The target was a 2Fe-2S ferredoxin-type domain-containing protein from Tumebacillus.

Target sequence: MADTVKVTIHLEETDETVTIDIPKGSNLLEECKKRHIEMEWGCASAECGQCSVKILQGEENVNDPTVEEIDFLLFRIDDGVRLACQVECNGNLEVDHPARD

Starting minibinder: DLALYYYYRNKIFRVQDEFREMKAKGESREKLSEKMIEYFRLMIAFLREAIPDEKERRKKARNYLLLLEKYRGKYIDEKVYRELRREIEEAQ

The predicted pose of the binder on its target:
Amino acid sequence: MADTVKVTIHLEETDETVTIDIPKGSNLLEECKKRHIEMEWGCASAECGQCSVKILQGEENVNDPTVEEIDFLLFRIDDGVRLACQVECNGNLEVDHPARD
Amino acid sequence: DLALYYYYRNKIFRVQDEFREMKAKGESREKLSEKMIEYFRLMIAFLREAIPDEKERRKKARNYLLLLEKYRGKYIDEKVYRELRREIEEAQ
Repeated sequence: MADTVKVTIHLEETDETVTIDIPKGSNLLEECKKRHIEMEWGCASAECGQCSVKILQGEENVNDPTVEEIDFLLFRIDDGVRLACQVECNGNLEVDHPARD
Repeated sequence: DLALYYYYRNKIFRVQDEFREMKAKGESREKLSEKMIEYFRLMIAFLREAIPDEKERRKKARNYLLLLEKYRGKYIDEKVYRELRREIEEAQ
């Protein structure tokens, strides 16, 4: 069977929670787009911040922050904030979208 | 000290915003470089004064070094790069 990981997304704007099974290593934003999950995005290149998520669980299961994320988010990364367009999901993950303080 | 932490955090955010505004307005490369250097110097001060936990300091310093490399040869000339790199490494 294909390696899949379970991602739970809390969509703050619509007060919905969705859980999806996506391929291990896949991009969070792209998989949400494929499934028509209403995740905000603009540039998909870490320049606009619209695809922000706050990792509630599974921070160790994603790639290290990209330099583009560090540049845009700075110390918000230390609060668990990432940009979905830069996130590779390598294990189970639970996030809020958008990242709220 | 929590007050010192938020003082630096807020000040660094403000400098980041100023840099972005200056760049959008077409400010000279020299002025953008000065602002970028100010940005890194605040990050160094933040590490020294507001981050008592060694593990946290090392994690932040690693991120700041990555950011410094991004701007090496752009807004940060080689001499300044070496100075800032050493200061970040000493503050971690």

Every structure and every effect on binding described here was computed, not measured.

The first mutant was F13G/N63I/K70Q. In the starting binder, Phe13 lay against the target's Phe75, Asn63 against its Ile70, and Lys70 against its Val67 while forming a salt bridge with its Asp71. The mutant scored far below the starting design and could not be placed reliably on the target. Losing an aromatic ring and a positive charge together probably removed too much support, though the swaps could not be judged separately.

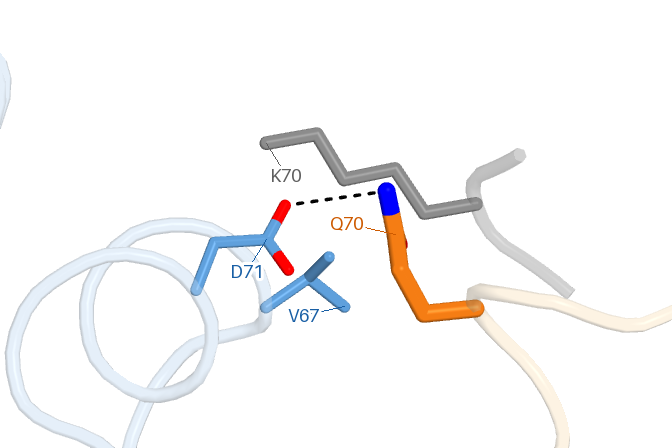
The binder's K70Q swap beside target Val67 and Asp71, with the old side chain gray, the new one orange and target residues blue. These views use one predicted model apiece and draw its polar contacts as dashes; only those that persist from model to model count as bonds in the text.

Q16A/Y39I/N63T changed one residue in each binder helix. Gln16 had hydrogen-bonded to the backbone of target Asp71, Tyr39 had rested on target Leu74, and Asn63 had met target Ile70. This mutant also fell far below the start, and its binding mode was uncertain. Alanine's side chain cannot supply the hydrogen bond, and the β-branched isoleucine and threonine favor helices less than their unbranched counterparts; either effect may have contributed.

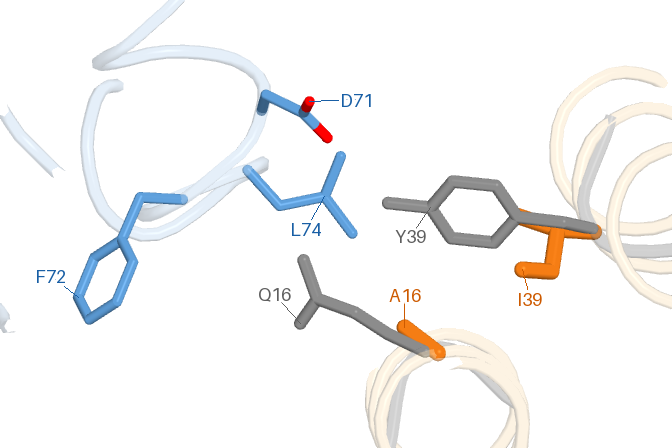
Q16A and Y39I near target Asp71, Phe72 and Leu74, with the mutant overlaid on the earlier pose.

In I12L/F13Q/L67P, the binder's Ile12 and Phe13 had both contacted target Phe75, and its Leu67 had leaned on target Asp71. The result was far below the start, with no dependable model of the complex. Proline lacks the backbone NH that a helix needs and may have distorted helix 3, while glutamine was probably a poor stand-in for a ring beside Phe75.

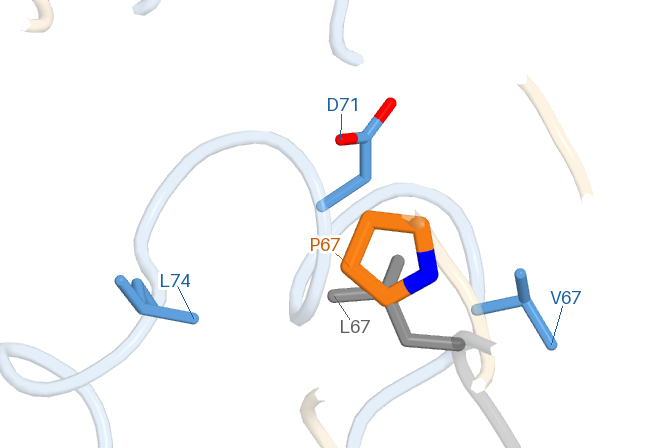
L67P with target Val67, Asp71 and Leu74.

Y39Q/L67I replaced the binder's Tyr39, which sat against target Leu74, and its Leu67, which sat against target Asp71. It scored above the start and became the running best, so both swaps were carried forward. Gln39 only grazed Leu74, but Ile67 reached target Ile70 as well as Asp71. The binder's Arg20 also gained contact with target Phe72, and its Leu66 with target Val67. A slimmer residue at 39 and a differently branched one at 67 may have let the helices settle more closely, but neither swap was tested alone.

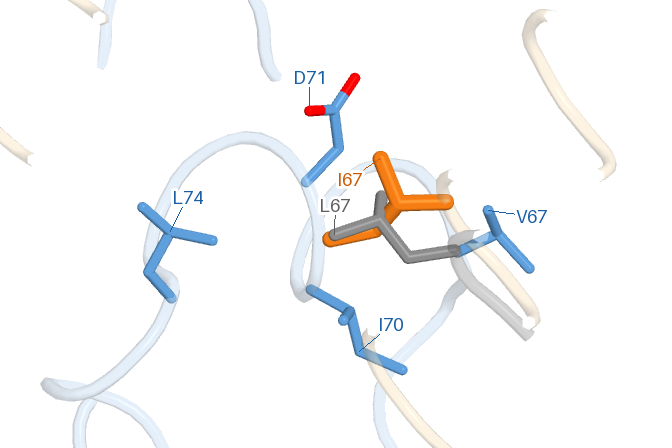
L67I among target Val67, Ile70, Asp71 and Leu74.

Next came F13Y/E54K. In the running best, the binder's Phe13 touched target Leu74, Phe75 and Arg76, while its Glu54 had no lasting contact with the target. The mutant scored about level with the running best and was not kept. Tyr13 stayed against Leu74 and Phe75, left Arg76 and hydrogen-bonded to the backbone of target Leu73; Lys54 made no lasting contact either. Tyrosine apparently preserved what the phenyl ring offered, with no evident net gain from the hydroxyl.

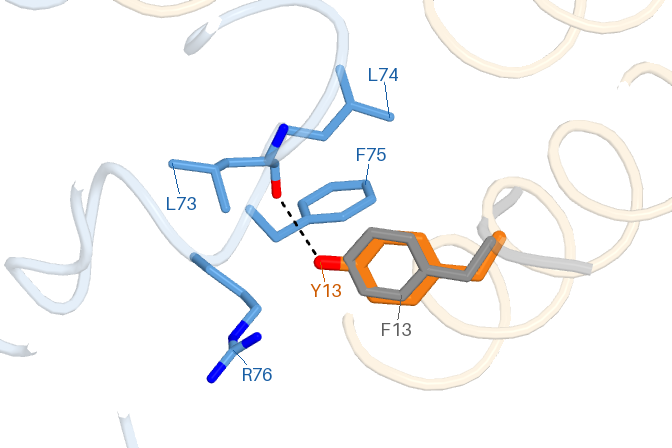
F13Y with target Leu73, Leu74, Phe75 and Arg76.

F13Y/N63R/K70R paired the same swap at Phe13 with changes to the binder's Asn63, next to target Ile70, and Lys70, next to target Val67 and Asp71. It scored below the running best, and the binder shifted on the target. Arg63 formed salt bridges with target Glu59 and Asp78, Arg70 kept the bridge to Asp71, and Tyr13 hydrogen-bonded to target Asp79. The binder's Gln16 moved its backbone hydrogen bond from target Asp71 to Phe75, while its Arg9 lost Phe75 and its Leu66 lost Val67. The new charge pairs may have drawn the binder into a less favorable position.

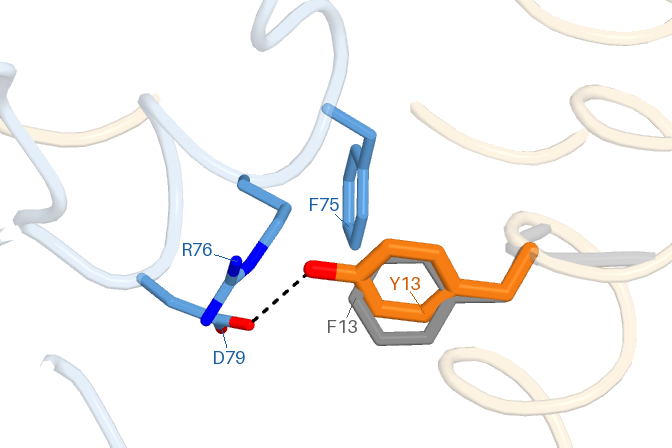
F13Y near target Phe75, Arg76 and Asp79, with the old binder overlaid on the new pose.

Y5W/R20Y altered helix 1 of the binder, where Tyr5 had no persistent target contact and Arg20 lay along target Phe72. The score was essentially unchanged, and the running best stood. Trp5 found no steady partner, Tyr20 kept the contact with Phe72, and the binder's Gln16 gained a hydrogen bond to that residue's backbone. A tyrosine ring seemed able to cover Phe72 about as well as the long arginine side chain.

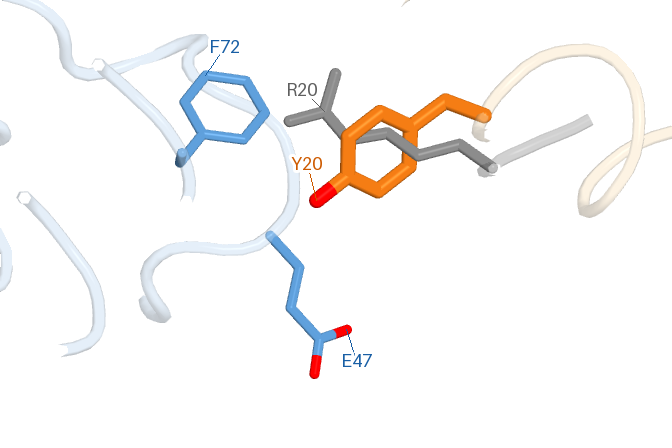
R20Y with target Glu47 and Phe72.

Of the binder residues changed in L32V/K55R/N63Q, only Asn63 had been in steady contact with the target, at Ile70. This mutant scored above the running best and took its place, carrying all three swaps forward. Gln63 still met Ile70, and Val32 and Arg55 remained off the interface. Elsewhere, the binder's Tyr5 now reached target Phe75, and its Phe13 reached target Leu73. Glutamine suits a helix better than asparagine and may have steadied helix 3, but indirect effects of the other two swaps could explain the gain equally well.

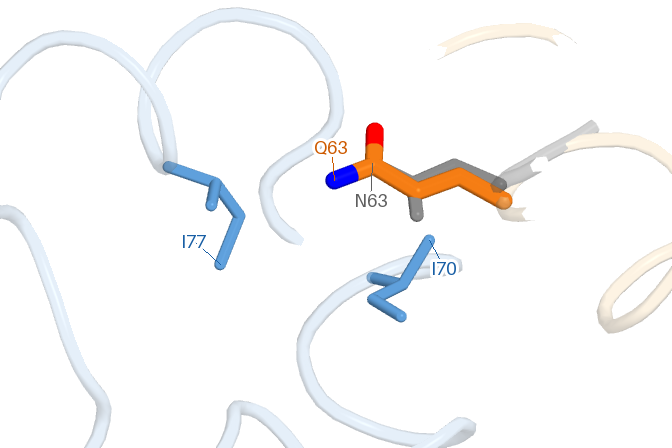
N63Q with target Ile70 and Ile77.

Y64K/L66F/K70D fell entirely in the binder's helix 3. Tyr64 had brushed target Phe75, Leu66 had contacted target Val67, and Lys70 had touched Val67 and paired with target Asp71. The mutant scored far below the running best, and no trustworthy pose emerged. Putting a negative charge where a positive one had faced Asp71 was a plausible cause, although the other swaps may have added to it.

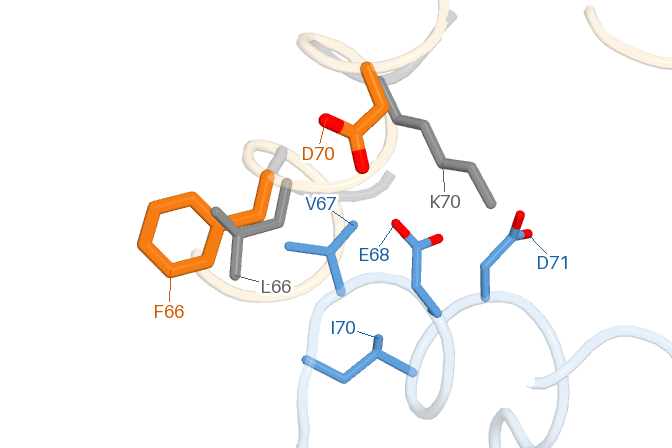
K70D and L66F near target Val67, Glu68, Ile70 and Asp71, with the mutant overlaid on the earlier pose.

I12V/Q39R/F46R changed the binder's Ile12 and Phe46, both against target Phe75, and its Gln39, at the edge of target Leu74. It came in far below the running best. Val12 and Arg46 still touched Phe75, and Arg39 and Arg46 formed salt bridges with target Asp71 and Asp78, respectively. However, the binder's Gln16 traded its backbone hydrogen bond from Asp71 to Phe72, and its Arg9 came close to the like-charged target Arg76. The new bridges probably could not make up for a less hydrophobic setting around Phe75.

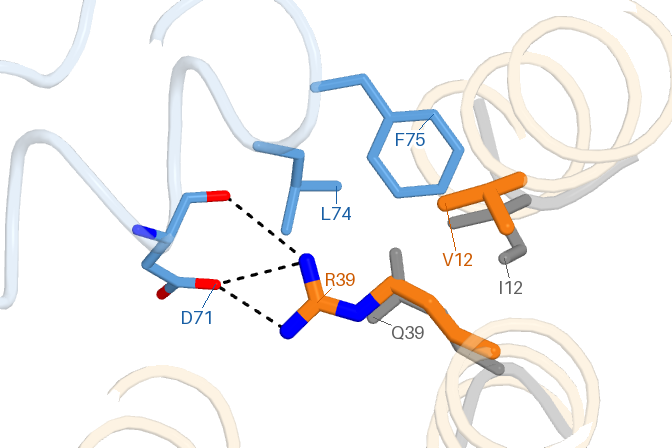
I12V and Q39R with target Asp71, Leu74 and Phe75.

In F13I/Q16D/R20I, the binder's Phe13 had spanned target Leu73, Leu74 and Phe75. Its Gln16 had touched Leu74 and bonded to the backbone of target Asp71, and its Arg20 had covered target Phe72. The mutant scored far below the running best. Ile13 retained only Phe75, Asp16 kept Leu74 without the hydrogen bond, and Ile20 lost steady contact; the binder's Tyr5 also left Phe75. The shorter side chains likely lacked reach, and a charged aspartate cannot donate a hydrogen bond as glutamine does.

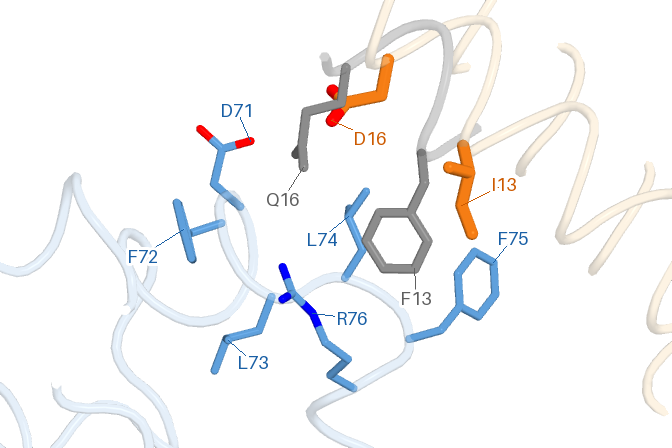
F13I and Q16D along target Asp71 through Arg76.

Y5Q/I12A/L66R replaced the binder's Tyr5 and Ile12, which flanked target Phe75, and its Leu66, beside target Val67. Its score was far below that of the running best. Gln5 lost hold of the target, Ala12 still touched Phe75, and the binder's Phe13 slipped from target Leu73. Arg66 kept Val67 and added a hydrogen bond to the backbone of target Pro65. Thinner nonpolar cover over Phe75 was again a likely cost.

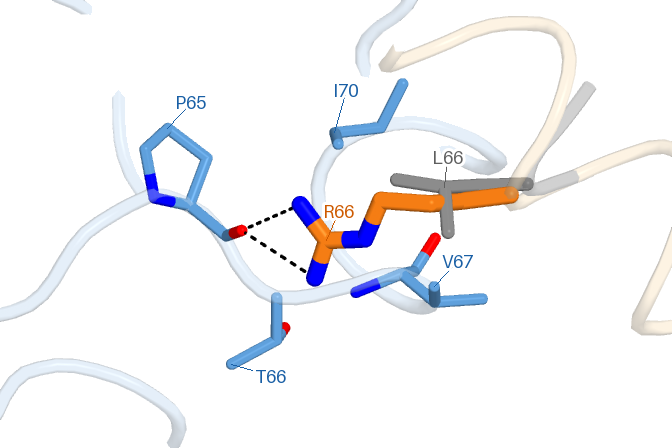
L66R with target Pro65, Thr66, Val67 and Ile70.

F13Y/K31R/Q63E revisited the binder's Phe13, against target Leu73 to Phe75, and Gln63, against target Ile70; its Lys31 had no steady partner on the target. The mutant scored on a par with the running best, which was retained. Tyr13 hydrogen-bonded to the backbone of target Leu73, Phe75 and Arg76, and Arg31 stayed off the interface. Glu63 kept Ile70 but approached the like-charged target Asp78, which gained a salt bridge from the binder's Lys59. These effects may have cancelled, or each may have been small.

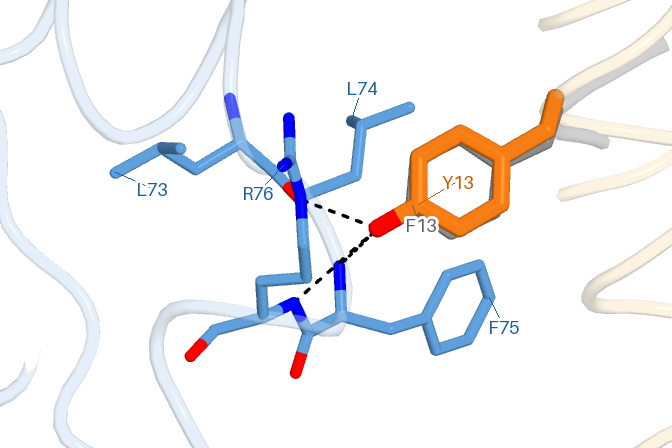
F13Y alongside target Leu73, Leu74, Phe75 and Arg76.

R9W/F13W put tryptophans in place of the binder's Arg9, which touched target Phe75, and Phe13, which touched target Leu73 to Phe75. It scored far below the running best. Trp9 contacted Phe75, but Trp13 lay against target Leu73, Leu74 and Arg76 without reaching Phe75, and the binder's Tyr5 lost Phe75 too. Two bulky indole rings, a helical turn apart, may have crowded the site.

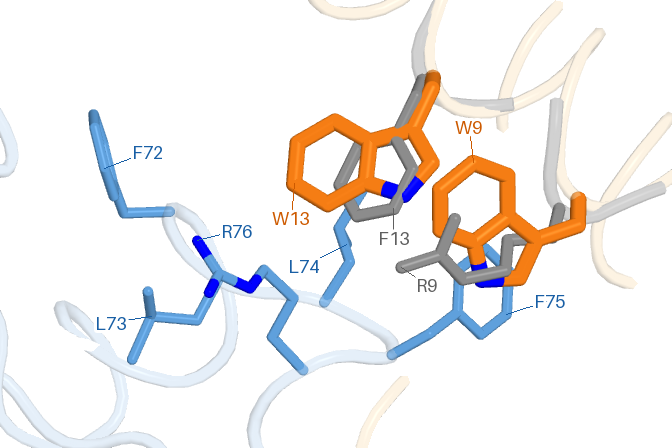
F13W and R9W along target Phe72 through Arg76.

Y5H/R20H/M43H introduced histidines at the binder's Tyr5, next to target Phe75, Arg20, next to target Phe72, and Met43, which skimmed target Leu74. The outcome was a score below the running best. Neither His5 nor His20 held a steady contact, and His43 remained marginal. The binder's Lys60 gained contact with Phe75, while its Phe13 lost target Leu73. Histidine may have been too short and polar to cover the two target phenylalanines.

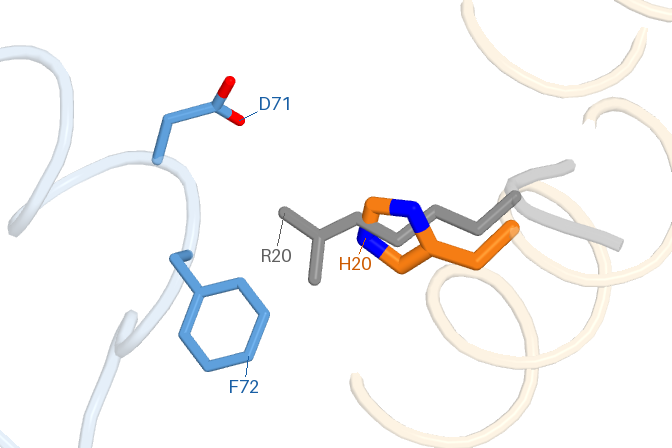
R20H with target Asp71 and Phe72.

In F46Y/K60I/K70Y, the binder's Phe46 had rested against target Phe75, its Lys60 had paired with target Asp78, and its Lys70 had paired with target Asp71 beside Val67. The mutant scored far below the running best. Tyr46 kept Phe75, Ile60 made no steady contact, and Tyr70 lay against target Val67 and Glu68. The binder's Lys59 took over Asp78, but nothing replaced the bridge to Asp71, and its Gln16 and Leu66 lost target Leu74 and Val67, respectively. Removing both lysines from an acidic surface probably accounted for part of the drop.

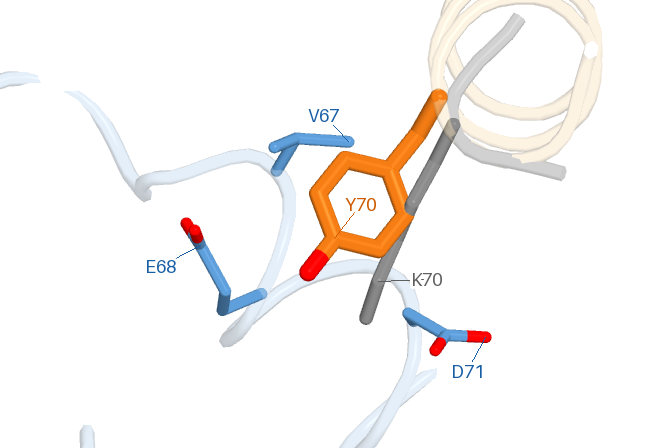
K70Y with target Val67, Glu68 and Asp71.

The best design overall was the L32V/K55R/N63Q mutant, which also carried Y39Q/L67I. It scored far above the start, and its interface was predicted with confidence.

Final sequence: DLALYYYYRNKIFRVQDEFREMKAKGESREKVSEKMIEQFRLMIAFLREAIPDERERRKKARQYLLILEKYRGKYIDEKVYRELRREIEEAQ

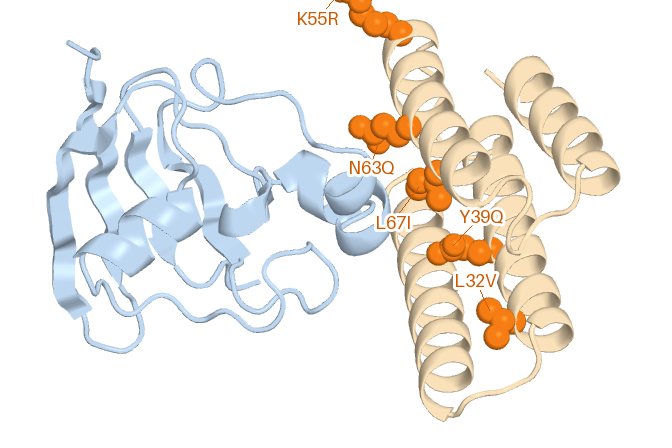
The whole final complex, with the target pale blue, the binder pale orange and side chains that differ from the start as orange spheres.

The predictions favored a binder that covered the target's largely helical stretch from Val67 to Asp78, above all Phe75. Binder Tyr5, Arg9, Ile12, Phe13 and Phe46 surrounded that ring. Position 13 appeared to suit phenylalanine or tyrosine, while mutants with smaller residues or tryptophan there all scored far lower. Binder Gln16 supplied a hydrogen-bond donor for the Asp71 backbone, and arginine or tyrosine at position 20 could reach target Phe72. Gln39, with little target contact of its own, served in place of the original tyrosine.

On the binder's helix 3, the models favored Gln63 and Ile67 against target Ile70, and Leu66 against target Val67. Binder Lys60 paired with Asp78, while Lys70 and Tyr71 engaged Asp71; every mutant that replaced Lys70 scored lower, even with arginine. The predictions argued against trimming or overcrowding the side chains around Phe75, placing proline in helix 3, or giving up nonpolar contact for extra salt bridges. Because the swaps were always made in groups, these preferences remain inferences about predicted binding.